The surface this nanobody came to cover was mostly helical, with adjoining loops and a little strand, and it mixed charged side chains with nonpolar ones. It belonged to ribosomal protein L36 from Cyanophyceae, possibly to just one domain of it. Every structure and binding outcome described here came from a prediction model, not from experiment.

Target sequence: MNWYSQLTHLIMDFYREDPTELGALQPLQACKLSRRWGVLRVECPDRQTADRLAQVGDLLREPVAEMRLSQYINILVRGTLVASLPVHVPKLKT

Starting nanobody: QVQLVESGGGLVQVGGSLRLSCVVSGSVRYLYSIGWYRQAPGKRREMVADIYVFGTTNYAGSVKGRFTISRDNAKKTSYLQMNNVKPEDTGVYYCRLSGRRSYWGQGTQVTVSS

The two are predicted to dock like this:
């Protein structure tokens, strides 16, 4: 079974030129990502992983906002919500 | 290094059609969001169409129903199909690859003549 998802690859590749941010997001690779009804679900294997991701929530928000993947990011452990991160996309005028 | 190259611009008669292409090359694994923008002389660059990574599209009101944006991920290419063109569609058309850094192409001129 392949635990990698296209969603994880999209988020990590957003930081392909940024090794510090890639390192901080490494725990995301242990999570199962899915997207439905404007919500990106991040199902983590344990609370420590979920807490690490919540601490770097802006690193999740930025690619989700830029790619318009969802309006919310929910971080869960065994179905229990640990954090809900709203994603708001202010459009930059160019 | 990431490069975007637009092509397909040129002269087109009012009511005609033209297809623009934007080829993305370099060290990019996934195409994120691709947008098409245009700029007429003396005006600001304005959004024309966006296509997001899972295919959702967004259009400026002035082009809805006339323009269609699409993408081919295997070719790392976005297309802008311009139908029923009007004089106000004249300008330089740019593609933009969104990401943590924005990348822009050099632009391709579209001129609508009567």
């Amino acid at each position: 079974m392949n635990w990698y998802s296209q969603l994880t690859h999209l988020i990590m590749d957003f930081y392909r030129e940024d090794p510090t941010e890639l390192g901080a997001l490494q725990p995301l690779q242990a999570c199962k990502l899915s997207r439905r009804w404007g919500v990106l679900r991040v199902e983590c294997p344990d609370r420590q992983t979920a807490d690490r991701l919540a601490q770097v929530g802006d690193l999740l928000r930025e690619p989700v906002a830029e790619m318009r993947l969802s309006q919310y990011i929910n971080i869960l452990v065994r179905g229990t919500l640990v954090a809900s991160l709203p994603v708001h996309v202010p459009k930059l005028k160019t | 290094q990431v490069q975007l190259v637009e092509s397909g611009g040129g002269l087109v008669q009012v009511g005609g059609s033209l297809r623009l292409s934007c080829v993305v090359s370099g060290s990019v694994r996934y195409l994120y969001s691709i947008g098409w923008y245009r700029q007429a002389p003396g005006k600001r660059r304005e959004m024309v169409a966006d296509i997001y990574v899972f295919g959702t599209t967004n259009y400026a009101g002035s082009v809805k129903g006339r323009f269609t944006i699409s993408r081919d991920n295997a070719k790392k290419t976005s297309y802008l199909q311009m139908n029923n063109v009007k004089p106000e569609d004249t300008g330089v058309y740019y593609c933009r690859l969104s990401g943590r850094r924005s990348y822009w192409g050099q632009g391709t001129q579209v001129t609508v003549s009567s």

Residues are numbered sequentially along each chain, not by an antibody scheme. Each variant was made from the best design so far, called the parent. The first parent was the starting nanobody, which the model could not place on the target with confidence.

R29Y/R100K was less likely to bind than the start, by the model. It replaced an arginine in CDR1 with an aromatic ring and one in CDR3 with lysine. Neither design had a reliable pose, so no contacts could explain the difference, and the parent was kept.

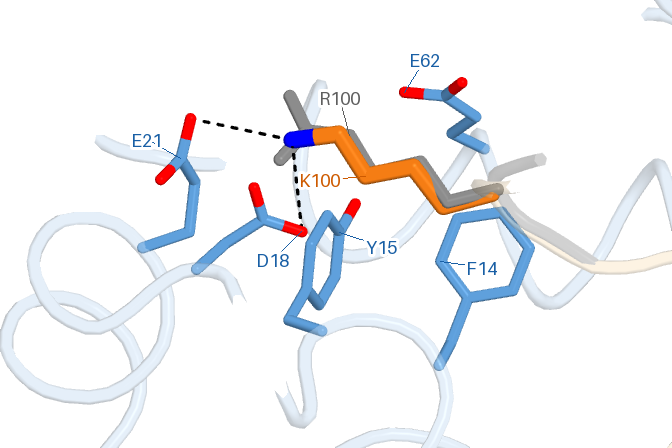
R100K near the target's Phe14, Tyr15, Asp18, Glu21 and Glu62, with the old side chain gray, the new one orange and target residues blue. Dashes in these pictures mark polar contacts in a single prediction; the description keeps to bonds found in a majority of the models.

S33R/G99K gave a predicted gain and became the parent. The binder now had a definite pose, with Lys99 in CDR3 resting against the target's Phe14 and Arg33 in CDR1 grazing its Glu66. Lysine's long carbon chain can lie along a ring, and arginine suits an acidic neighbor, but either change could have been responsible.

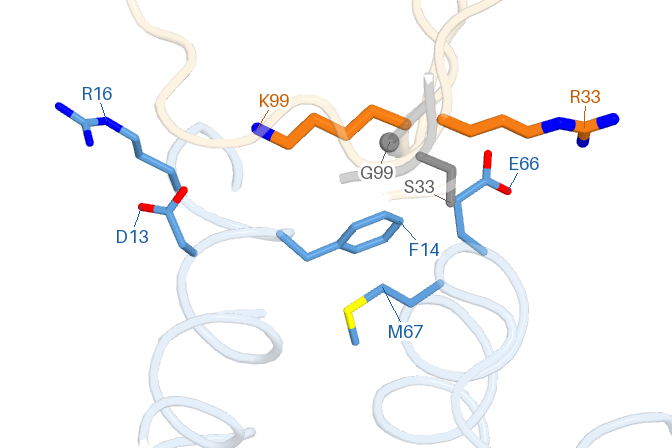
S33R/G99K, with the target's Asp13, Phe14, Arg16, Glu66 and Met67.

K99Y was predicted to be harmful. With tyrosine replacing the lysine that had lain on the target's Phe14, the pose became uncertain again. A broad, rigid ring may have fitted this spot poorly, and the change was dropped.

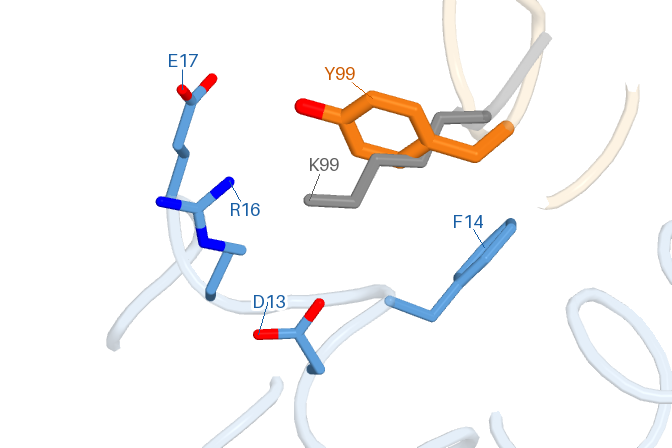
K99Y, with the target's Asp13, Phe14, Arg16 and Glu17.

Y30D/Y32N brought a predicted loss and was discarded. In the parent's CDR1, Tyr30 had touched the target's Trp3, His9, Leu10 and Asp13 and hydrogen-bonded to His9. Tyr32 had covered the target's Leu10, Phe14 and Met67, bonding to the backbone of Leu10 and Phe14. The variant had no dependable pose, probably because short polar side chains could not cover this largely nonpolar patch.

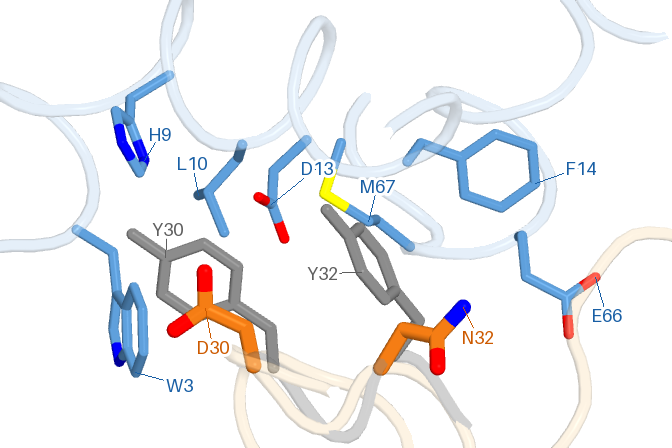
Y30D/Y32N laid onto the parent's pose, with the target's Trp3, His9, Leu10, Asp13, Phe14, Glu66 and Met67.

V53M made the nanobody more likely to bind, by the model, and was carried forward. This CDR2 residue stayed against the target's Met67 but exchanged Trp3 for Leu10 as its other partner. Flexible, nonpolar methionine may have settled more comfortably there in this parent.

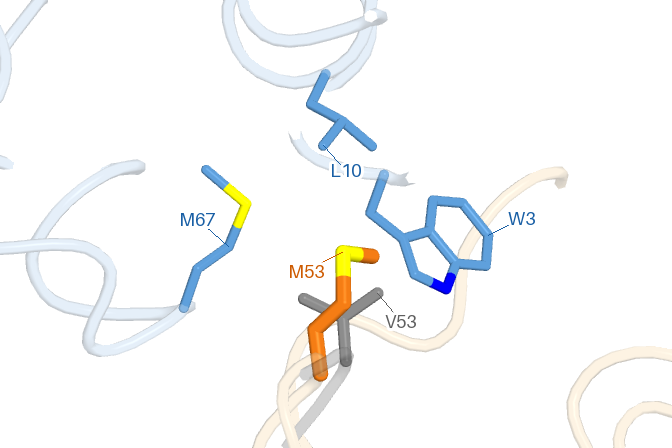
V53M, with the target's Trp3, Leu10 and Met67.

F54M was predicted to be harmless, though no improvement, so Phe54 stayed in CDR2. Methionine kept the ring's contacts with the target's Trp3 and Leu69 and gave up Met67. Elsewhere, the binder's Arg29 and Tyr30 picked up the target's His9, while its Lys99 lost a hydrogen bond to the target's Asp13 backbone. Either nonpolar side chain seemed to serve.

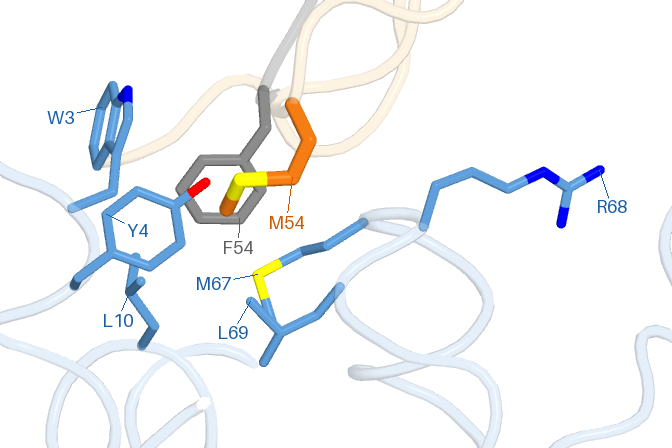
F54M, with the target's Trp3, Tyr4, Leu10, Met67, Arg68 and Leu69.

For Y30E the result was a predicted loss, and tyrosine was retained. Glutamate still touched the target's Leu10 and hydrogen-bonded to His9, but no longer lay against Asp13. An acid plausibly sat less well than a ring in this stretch of helix. The binder's Arg29 also came close to the target's Arg16, a like charge.

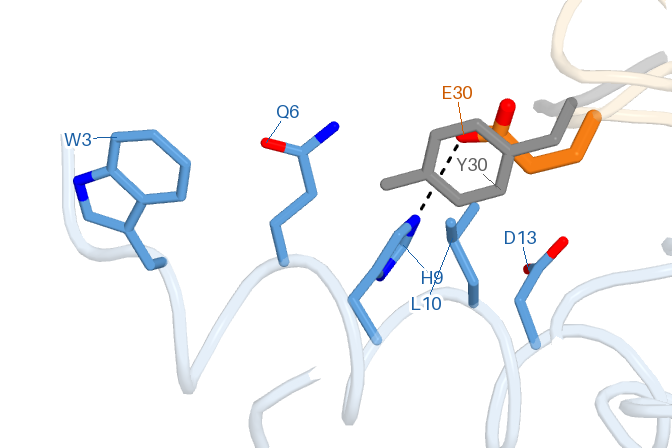
Y30E, with the target's Trp3, Gln6, His9, Leu10 and Asp13.

R100L left the binder less likely to bind, by the model, and was set aside. Leucine preserved arginine's packing against the target's Phe14, Tyr15 and Asp18, but could not form its salt bridges to Asp18, Glu21 and Glu62. New polar contacts from CDR1 did not compensate. Because this change came alone, it was good evidence that the acidic cluster favored a positive partner.

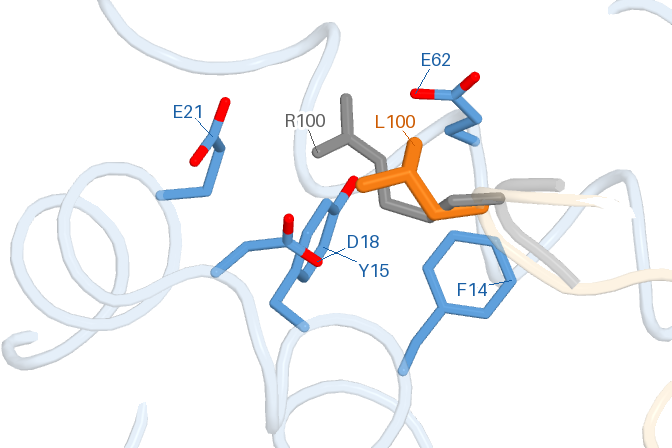
R100L, with the target's Phe14, Tyr15, Asp18, Glu21 and Glu62.

S27W/K99R was predicted to be helpful and became the parent. In CDR1, Ser27 had only brushed the target's Arg16 and Glu17, whereas tryptophan lay against both and hydrogen-bonded to Arg16 through its own backbone. Arg99 kept lysine's packing on the target's Phe14 and its bond to the Asp13 backbone, adding a bond to the Phe14 backbone. Both changes added contacts, so the credit could not be divided.

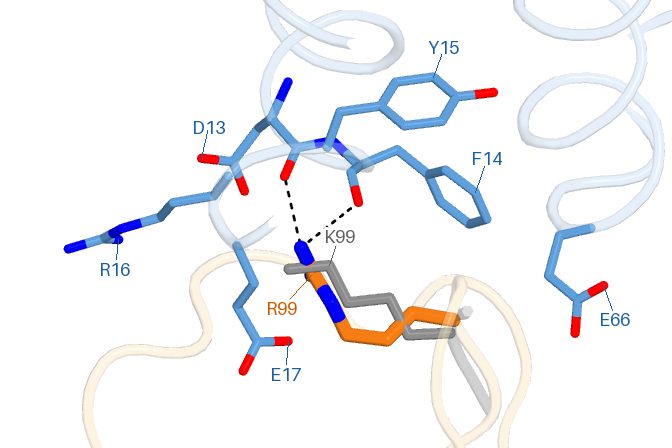
The K99R change of S27W/K99R, with the target's Asp13, Phe14, Tyr15, Arg16, Glu17 and Glu66.

R100Q/S102R produced a large predicted loss and was rejected. In CDR3, Gln100 held none of arginine's packing or its salt bridges to the target's Asp18, Glu21 and Glu62. Arg102, like the serine before it, found no lasting partner. The binder's Arg99 gained a salt bridge to the target's Glu62 but lost its backbone bonds. Positive charge nearby apparently could not stand in for Arg100.

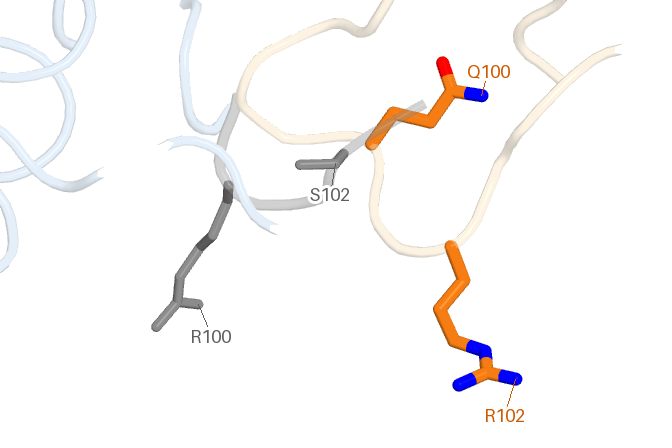
R100Q/S102R, with the parent laid onto the new pose and no target residue near enough to be drawn.

R99S came out as a predicted gain and was adopted. Serine gave up arginine's hydrogen bonds to the backbone of the target's Asp13 and Phe14, and only skimmed Phe14 and Glu66. The contacts did not explain the improvement, but this parent evidently needed neither those bonds nor a charge at position 99.

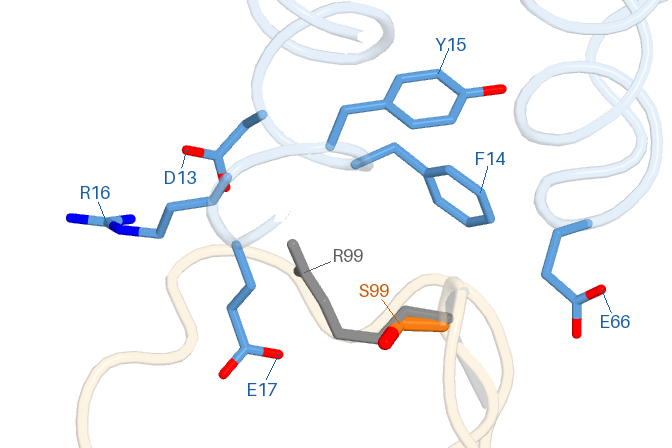
R99S, with the target's Asp13, Phe14, Tyr15, Arg16, Glu17 and Glu66.

With Y32N/R33Q, the nanobody was far less likely to bind, by the model, and the parent stood. Asn32 touched the target's Leu10 and Met67 but lost tyrosine's backbone hydrogen bonds and its packing on Phe14. Gln33 merely approached the target's Glu66, with which Arg33 had by now formed a salt bridge. The whole pose shifted, suggesting that one or both of the original residues had helped hold it in place.

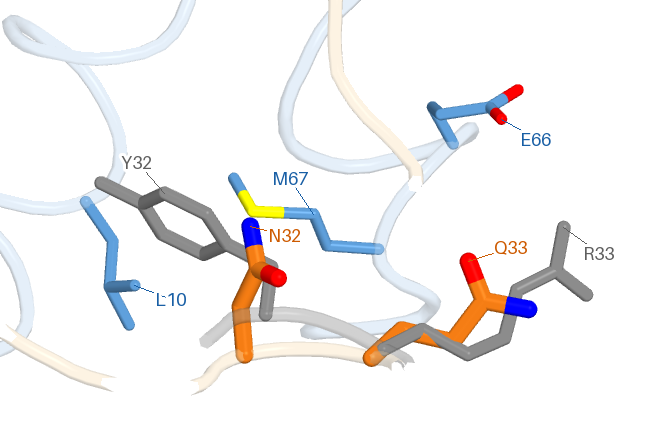
Y32N/R33Q, with the parent laid onto the new pose beside the target's Leu10, Glu66 and Met67.

R100M/R101Y was predicted to be very harmful and was not kept. Besides Arg100's hold on the acidic cluster, it removed the salt bridges from the binder's Arg101 to the target's Glu17 and Asp18. The model could no longer place the binder reliably, as might be expected when neutral residues replace a charged pair facing an acidic surface.

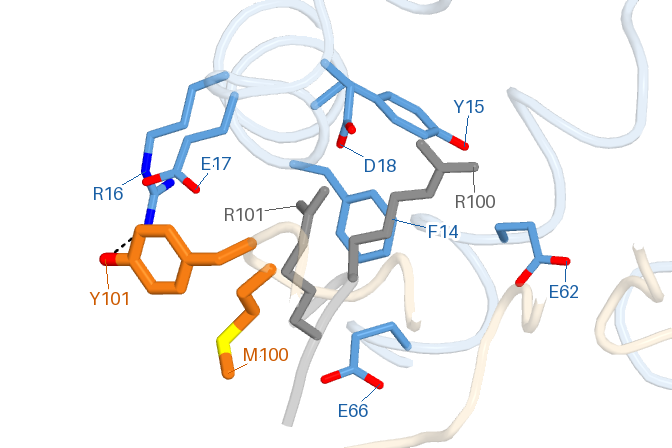
R100M/R101Y, with the target's Phe14, Tyr15, Arg16, Glu17, Asp18, Glu62 and Glu66.

W27D/R29K made essentially no predicted difference, so the parent remained. Asp27 traded tryptophan's packing on the target's Arg16 and Glu17 for a salt bridge to Arg16. Arg29 had lain against the target's His9 and Asp13, close to the like charge of Arg16, whereas Lys29 made only glancing contact. Better charge matching may have offset the lost packing and the loss of the binder's Tyr30 bond to the target's His9.

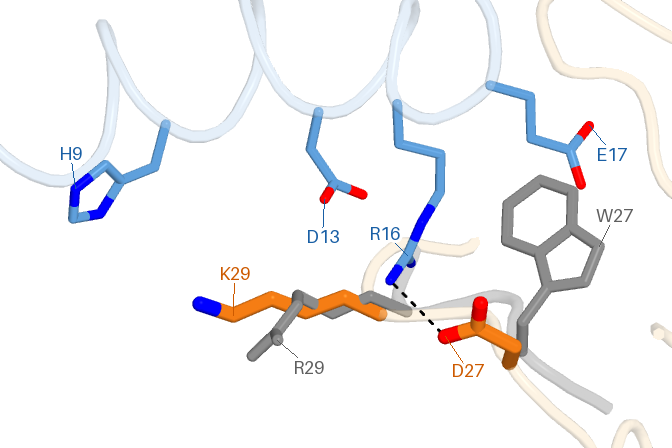
W27D/R29K, with the target's His9, Asp13, Arg16 and Glu17.

Y52I/R96Q led to a predicted loss and was dropped. In CDR2, Ile52 kept tyrosine's contacts with the target's Met67 and Arg68 but not Glu66. In CDR3, Gln96 lost arginine's packing and backbone hydrogen bond at the target's Lys93. The target's Arg68 gained a salt bridge with the binder's Asp50 but also came near the binder's Arg33. Either change could have caused the decline.

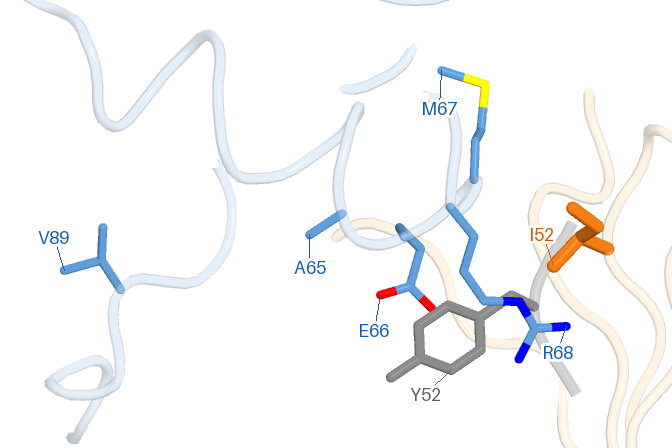
The Y52I change of Y52I/R96Q, with the target's Ala65, Glu66, Met67, Arg68 and Val89.

M53V/S99L was more likely to bind, by the model, and was kept. Leu99 sat against the target's Phe14, which serine had only skimmed, while the restored Val53 kept the target's Leu10 and let go of Met67. The binder's Tyr32 swapped its bonds to the target backbone for a hydrogen bond to Asp13. Since methionine had earlier beaten valine, leucine against the ring was the likelier source of the gain, though it was never tested alone.

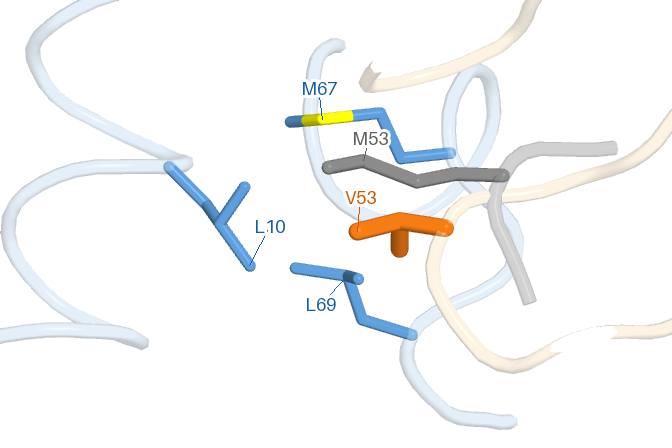
The M53V change of M53V/S99L, with the target's Leu10, Met67 and Leu69.

That last variant was the best overall. It differed from the start only by S27W/S33R/G99L, yet was far more likely to bind, by the model, and had a confidently predicted interface.

Final nanobody: QVQLVESGGGLVQVGGSLRLSCVVSGWVRYLYRIGWYRQAPGKRREMVADIYVFGTTNYAGSVKGRFTISRDNAKKTSYLQMNNVKPEDTGVYYCRLSLRRSYWGQGTQVTVSS

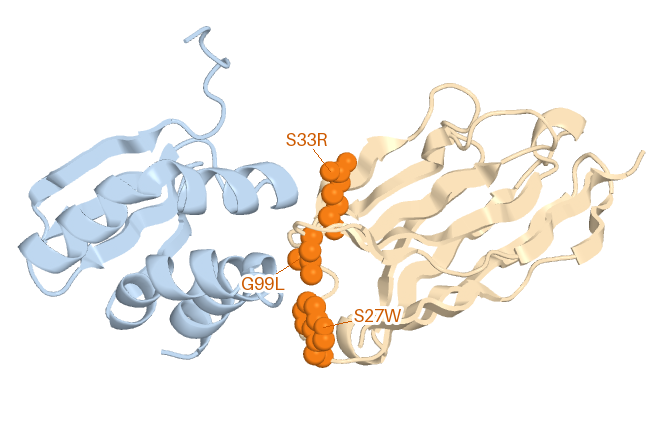
The final complex, with the target pale blue, the binder pale orange and side chains that differ from the start as orange spheres.

The predictions favored a binder that paired positive charge with the target's acids and covered the nonpolar surface beside them. The clearest preference was for binder Arg100, facing the target's Asp18, Glu21 and Glu62. Binder Arg101 met the target's Glu17 and Asp18, and binder Arg33 met its Glu66, though neither was changed alone. Tyrosines at binder positions 30 and 32 covered the helix around the target's Leu10, while binder Tyr52 lay on the target's Met67 and Arg68.

Other binder positions allowed more choice. Nonpolar side chains served at 53 and 54, near the target's Leu10 and Leu69. Position 99, beside the target's Phe14, did well with serine or leucine and needed no charge. Position 27, beside the target's Arg16, accepted tryptophan, or aspartate together with Lys29. The predictions argued against replacing Arg100, putting an acid at 30 or tyrosine at 99, and exchanging Tyr32 and Arg33 together for neutral amides.